Designing a minibinder for a DinB-like protein

A tryptophan, the largest of the amino acids, sits in a loop at the target site, which also holds several histidines and a mix of charged and nonpolar residues. The target is a DinB-like domain-containing protein from an unclassified Paenibacillus, and the binder is a helical miniprotein of 63 residues.

Target sequence: MKQLIFEYEKGYDLIMQAIENVSDEELNYKPTPEQWSIKQIIIHLGDSETVVINRMKRIIAEERPLLATMQQDLWTEKLDYSNLDHVPYLQLFKLLRSTMAEVLRGLSDDIFAKIGIHDELGEMTLSDVIQRYTAHVSGHVDQINGVRAAYRSEQFHGSRR

Starting binder: SLEELIRRTRALIFDSPEAARELVRANAARLSPDEAREIVRRLNGRMSDEDMEEIERFLRRHQ

Predicted complex (target, then binder):
């Protein structure tokens, strides 16, 4: 469990490395109308972490809690992520993960086998949740890297001709 | 409908890219070539390149 929690807590550093030296223009760039900008990805990471820690805490404290699907596209649109400041969401993500990691380090190993019931995916253990949402950050880091590559390509005149 | 499939697929990406990929695979036989191209377009940049390649492979099998 210690390695699992360590990997979970690394997420903030991975995000900060991926956005190093990002400009305001690049932050707001959308490669296509269907893809998120880096700003939207960052705000989603902060907001989705509120869902993740709620799920973890409920699995620890309750018996077989219901874990609802997060409608991430509706959140991005209806909460107007494009017009928010991303910086507080980086701080939110960092604090949510560090405080959650502290709780997780205090648990006996048997607690990691406790389950919640995801409304689309069925049973998920606490260890499954930690693992999935550690991987979630790695996926968004790759997404950020893709957006940055697309931005650089657009700035290089050959790709737009 | 195609819009419902896209919406469900995108919502599942948060919790399980694998489940999102499986949802597309389960519906591949029901999609026209135009619909298959539209799903690929709408998911591009939302899933890994590896997942997108696998989805494209599934969809081509029904051409």
């Amino acid at each position: 469990m210690k390695q699992l929690i360590f990997e979970y807590e690394k997420g903030y550093d991975l995000i900060m490395q991926a956005i190093e030296n990002v400009s305001d223009e690049e932050l707001n760039y959308k490669p296509t109308p269907e893809q998120w900008s880096i700003k939207q990805i960052i705000i989603h990471l902060g907001d989705s972490e509120t869902v993740v820690i709620n799920r973890m805490k409920r699995i620890i404290a309750e018996e077989r809690p219901l874990l609802a699907t997060m409608q991430q596209d509706l959140w991005t649109e209806k909460l107007d992520y494009s017009n928010l400041d991303h910086v507080p969401y980086l701080q939110l993500f960092k604090l949510l993960r560090s405080t959650m990691a502290e709780v997780l380090r205090g648990l006996s190993d048997d607690i990691f086998a406790k389950i919640g019931i995801h409304d689309e995916l069925g049973e998920m253990t606490l260890s499954d949740v930690i693992q999935r949402y550690t991987a979630h950050v790695s996926g968004h880091v790759d997404q950020i890297n893709g957006v940055r590559a697309a931005y650089r390509s657009e700035q290089f005149h050959g790709s737009r001709r | 409908s195609l819009e419902e499939l896209i919406r469900r697929t995108r919502a599942l990406i948060f919790d399980s890219p694998e489940a999102a990929r499986e949802l597309v695979r389960a519906n591949a036989a029901r999609l026209s070539p135009d619909e298959a191209r539209e799903i690929v377009r709408r998911l591009n940049g939302r899933m890994s390149d590896e997942d997108m390649e696998e989805i494209e492979r599934f969809l081509r099998r029904h051409q």

All structures and outcomes here are model predictions, untested by experiment. Mutations always refer to the binder, and each variant is built on the best design so far.

1. Problem: Is L12S worth pursuing for binding? Solution: No, it is predicted to bind worse. In helix 1, binder L12 rests against target E120, whereas the serine variant cannot be placed reliably on the target. Serine is probably too small and polar to replace leucine's packing, and the starting design stays.

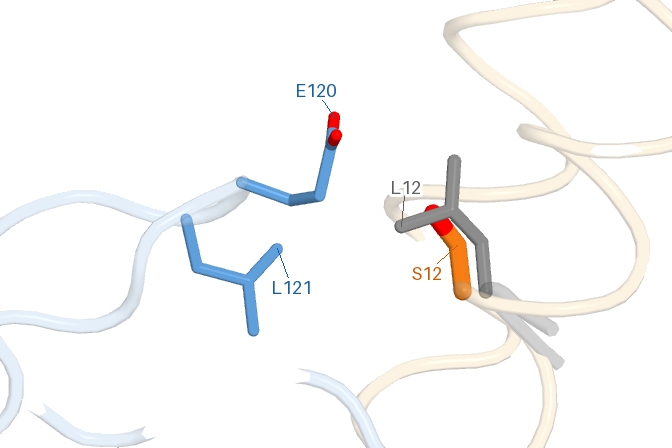
L12S near target E120 and L121, with the old side chain gray, the new one orange and target residues blue. Only one of the repeated predictions is pictured each time, with dashes for its possible hydrogen bonds; a bond that most other predictions lack is treated as absent in the text.

2. Problem: Assume D15E + N44L is introduced. Is binding predicted to drop? Solution: No, it is predicted to rise greatly. In helix 1, binder E15 keeps aspartate's salt bridge to target R55 and hydrogen bonds to H118 and Y133, while also reaching target T69 and the M70 backbone. Binder loop residue 44 only grazes target Q35, before and after. Glutamate's extra carbon offers a plausible explanation, but neither mutation is tested alone. Both are carried forward.

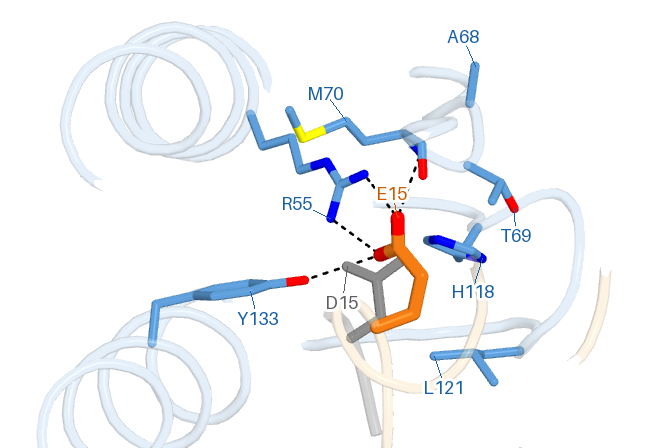
D15E among target R55, T69, M70, H118 and Y133.

3. Problem: Is it fair to say that F14D outperforms the best design so far? Solution: No, its modelled binding is weaker. The ring of binder F14, in helix 1, lies against target H44, S48, M70, Y133 and H136. Aspartate instead hydrogen-bonds to target H44, H136 and H140, which apparently cannot repay the lost packing and the cost of removing water from a charge.

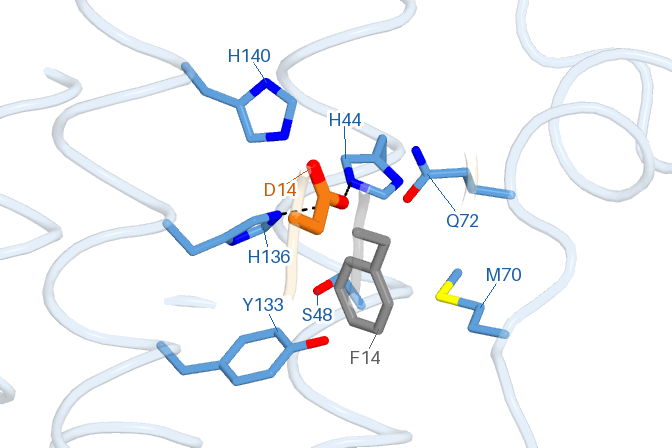
F14D with target H44, S48, M70, Y133, H136 and H140.

4. Problem: Would R46F make the binder better? Solution: Probably, yes; predicted binding improves. Binder loop residue 46 gives up a salt bridge to target D73 but stays against target W36, whose broad ring may suit an aromatic partner better. Meanwhile, binder F14 shifts from target H44 and S48 toward G139 and H140. R46F joins D15E + N44L in the best design so far.

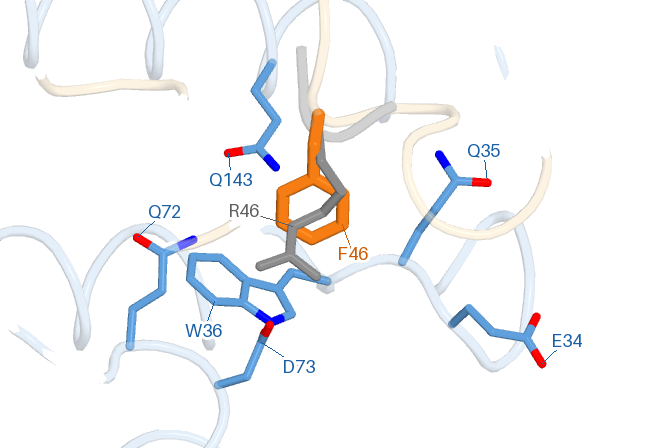
R46F beside target W36 and D73.

5. Problem: With binder F46 in place, is F14D worth pursuing? Solution: No, it is predicted to bind far worse. Binder F14 now lies along target H136, G139, H140 and Q143. Aspartate again bonds to the three histidines, but the backbone hydrogen bond from binder G45 to target Q143 disappears. Losing the ring seems to loosen other parts of the interface too.

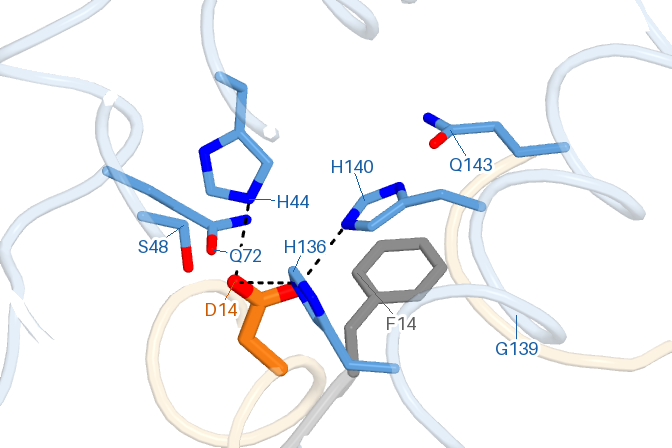
F14D with target H44, H136, G139, H140 and Q143.

6. Problem: Assume F14D + L43V is introduced. Is binding expected to drop? Solution: Yes, it is expected to drop. Binder D14 bonds to the same histidines and leans on target Q72, while binder residue 43, in helix 3, makes no lasting target contact in either form. The setback is milder than with F14D alone, perhaps because binder E15 and S16 gain hydrogen bonds to the target's M70 backbone and R132, respectively.

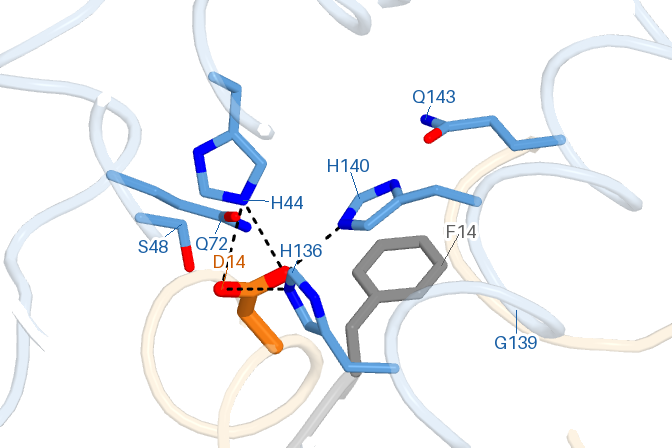
F14D near target H44, Q72, H136 and H140.

7. Problem: Does A29S + F58I outperform the best design so far? Solution: No, it underperforms in predicted binding. These positions, in helices 2 and 4, have no stable contact with the target before or after. Yet binder F14 slides from target G139, H140 and Q143 toward H44 and S48. Altered packing within the binder could be responsible, though the two mutations cannot be separated.

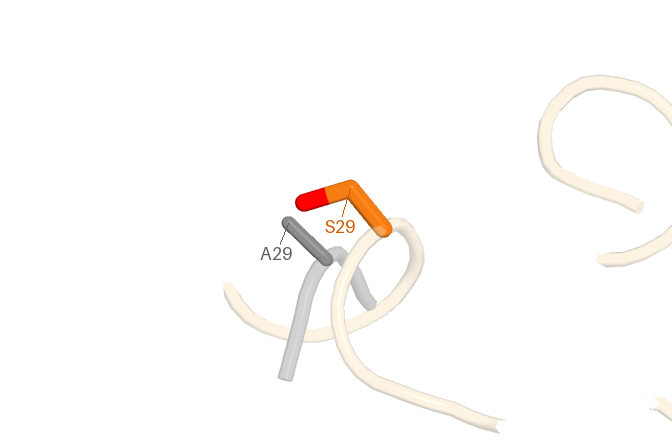
A29S, with no target residue close enough to draw.

8. Problem: Would F14D + S16L make the binder better? Solution: Probably not; computed binding looks far worse. Binder F14 loses the ring that meets target H136 and H140, and binder S16, a loop residue touching target L121, becomes bulkier. No dependable arrangement of the complex emerges, so there are no new contacts to interpret.

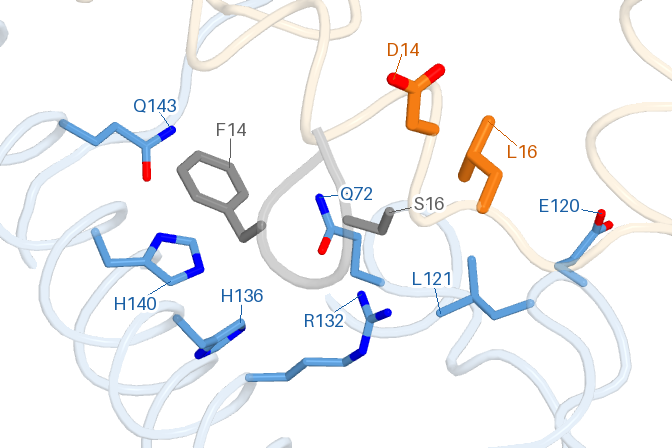
F14D + S16L laid onto the earlier design's pose, near target L121, R132, H136 and H140.

9. Problem: Is F14Y worth pursuing for binding? Solution: No, it is modelled to bind worse. Tyrosine preserves the ring's contacts with target H136, G139 and H140 and hydrogen-bonds to Q143. Its hydroxyl may crowd the site, or cost more to take out of water than the new bond returns.

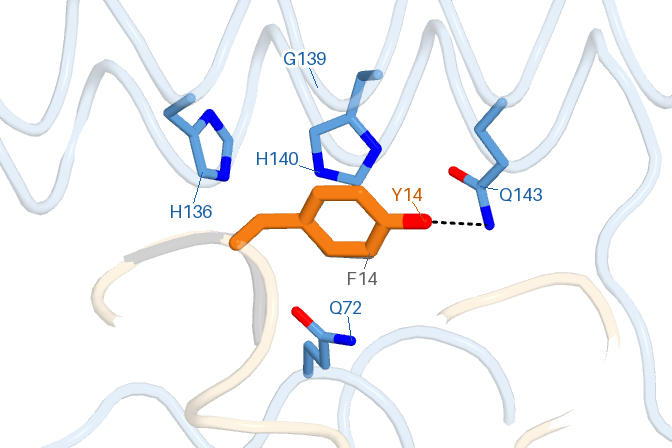
F14Y beside target H136, G139, H140 and Q143.

10. Problem: Suppose L43V is made alone. Is binding predicted to fall? Solution: Yes, it is predicted to fall. Neither side chain steadily engages the target, so the contacts do not explain this. Valine is shorter than leucine and less suited to helices, which might unsettle the binder's helix 3.

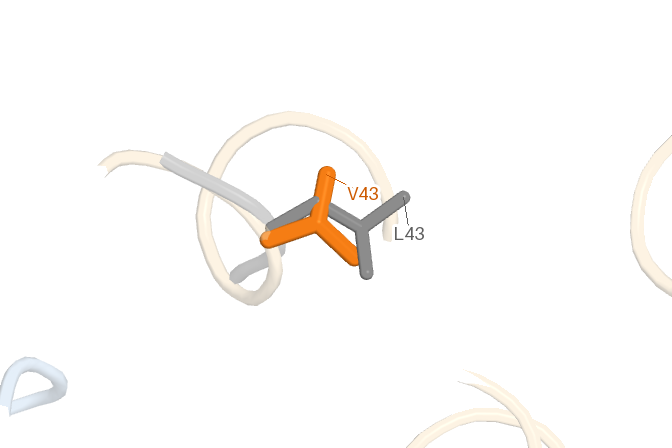
L43V, with no target residue within drawing range.

11. Problem: Can L43V + F58I be said to outperform the best design so far? Solution: No, its predicted binding is weaker. Both positions remain without a firm target contact. Binder S16 gains a hydrogen bond to target R132 while binder E15 parts from target L121, suggesting an indirect effect. F58I does not turn L43V into an improvement.

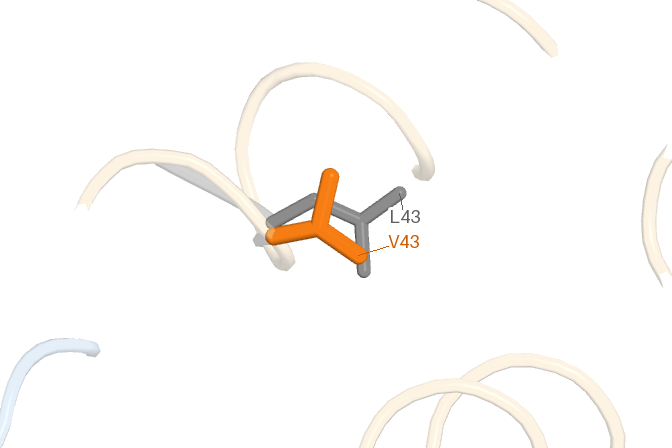
L43V in the double mutant, with no target residue near enough to show.

12. Problem: Would E38A improve the binder? Solution: Probably not; modelled binding looks worse. Binder residue 38, in helix 3, has no persistent target partner as glutamate or alanine, but binder F14 again drifts toward target H44 and S48. The glutamate may help hold the binder's shape through nearby positive charges, though the interface contacts cannot establish that.

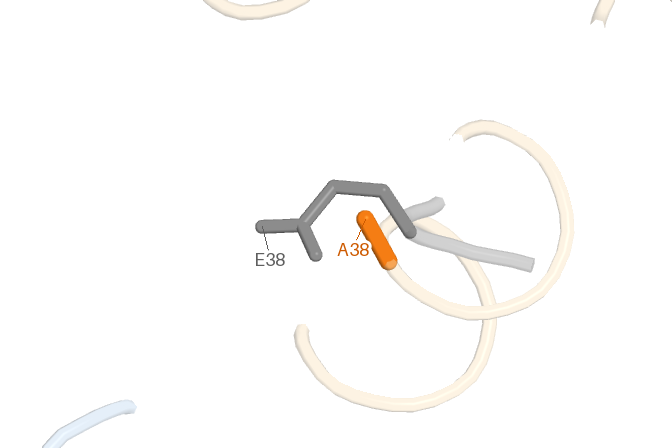
E38A, with no target residue close enough to appear.

13. Problem: Is F46V worth pursuing? Solution: No, it is predicted to bind far worse. Valine loses the contact with target W36 and merely brushes target Q143, and binder F14 moves toward target H44 and S48. Both arginine and phenylalanine reach the tryptophan, so this loop position appears to need length, with a flat ring the best option tried.

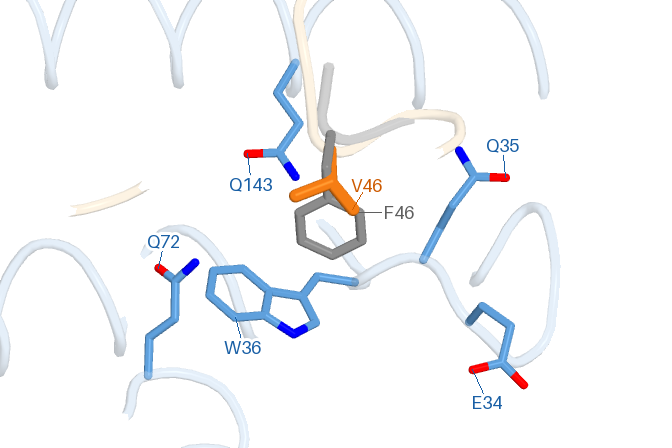
F46V near target W36 and Q143.

14. Problem: Assume F14P is introduced. Is binding predicted to drop? Solution: Yes, the predicted drop is large. The ring that lies against target H136, G139, H140 and Q143 is gone, and the binder finds no convincing placement. Proline also lacks a backbone amide hydrogen and may distort this part of helix 1.

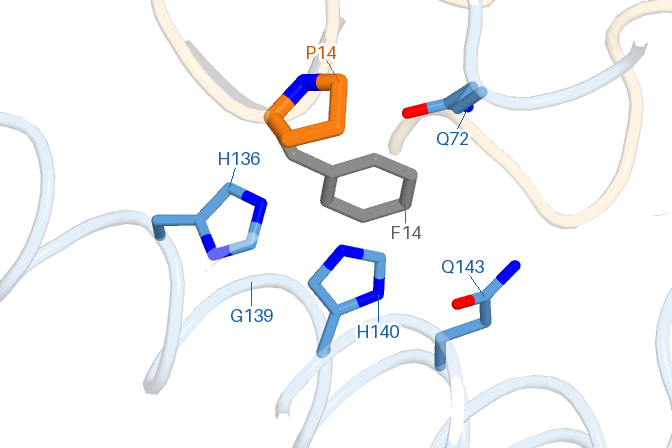
F14P laid onto the earlier design's pose, with target H136, G139, H140 and Q143.

15. Problem: Does L44T outperform the best design so far? Solution: No, predicted binding is about on par. Binder L44 only skims target Q35, and with threonine the loop's backbone hydrogen-bonds to it for no clear gain. This tolerance hints that D15E drives the earlier joint improvement, without proving it. Leucine is retained.

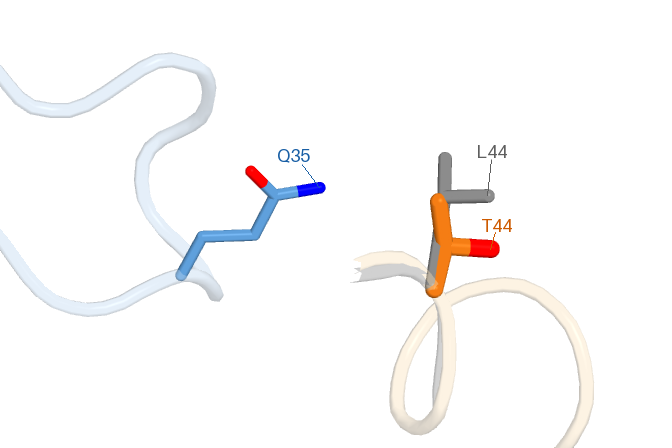
L44T beside target Q35.

16. Problem: Would S16L + V40L make the binder better? Solution: Probably not; predicted binding looks worse. Where binder S16 touches only target L121, leucine also meets target H118, M124 and R132. Binder E18 gains a salt bridge to target R132, but binder E15 loses touch with target L121. Leucine may be crowding its neighbour, or V40L, in helix 3 and without regular target contact, may disturb the fold.

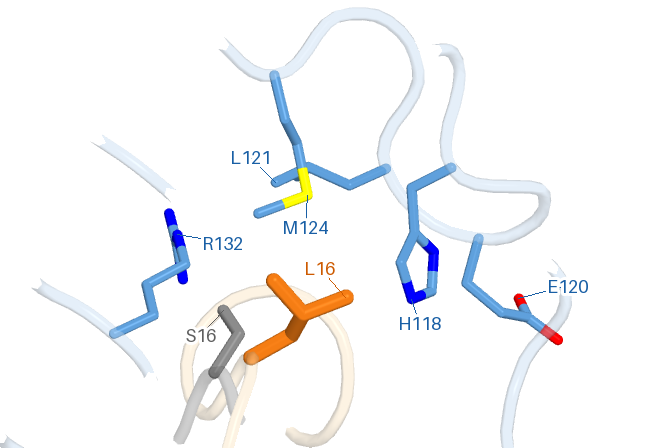
S16L among target H118, L121, M124 and R132.

17. Problem: Is S16L + A26E worth pursuing for binding? Solution: No, it is predicted to bind far worse. Binder L16, E18 and E15 change contacts just as in the previous variant, so these cannot explain the larger loss. Binder residue 26, in helix 2, has no settled target contact, but a charge there might disrupt internal packing. S16L is never tested alone, leaving its share uncertain.

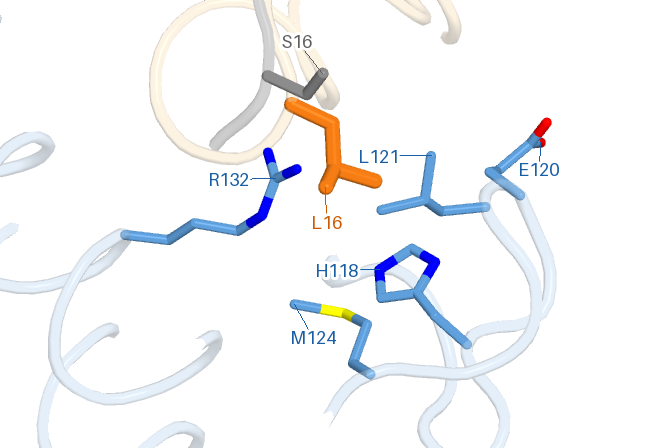
S16L with target H118, E120, L121, M124 and R132.

The best design overall carries D15E + N44L + R46F. It is predicted to bind far better than the starting binder, with moderate confidence in the modelled interface.

Final binder: SLEELIRRTRALIFESPEAARELVRANAARLSPDEAREIVRRLLGFMSDEDMEEIERFLRRHQ

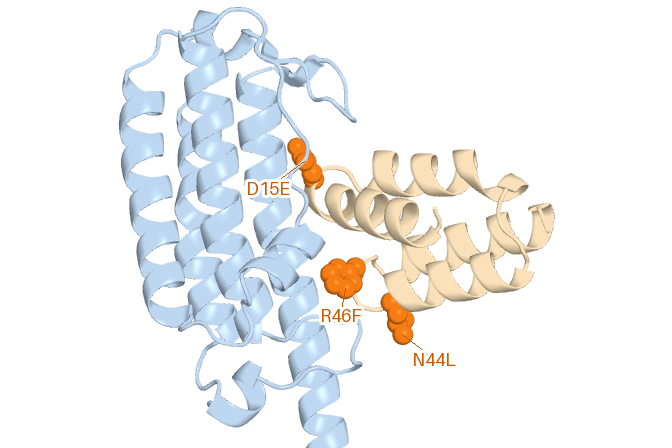
The whole final complex, with the target pale blue, the binder pale orange and the side chains changed from the start as orange spheres.

For this target, the predictions favor two aromatic side chains and a well-placed acid: binder F14 against target H136, G139, H140 and Q143, binder F46 against target W36, and binder E15 reaching target R55 and H118. Around them, binder R8, R10 and R41 form salt bridges with target E120, D73 and E34, respectively, although no variant tests their worth. Leucine is favored over serine at binder position 12, beside target E120 and L121. Serine remains the safer choice at binder position 16, and position 44 accepts leucine or threonine.

The predictions argue against aspartate, proline or tyrosine at binder position 14, and against a short side chain such as valine at 46. They also favor keeping binder E38 and L43, even though neither holds the target directly. An added hydrogen bond or contact needs weighing against what it displaces, since several variants gain one and still lose predicted binding.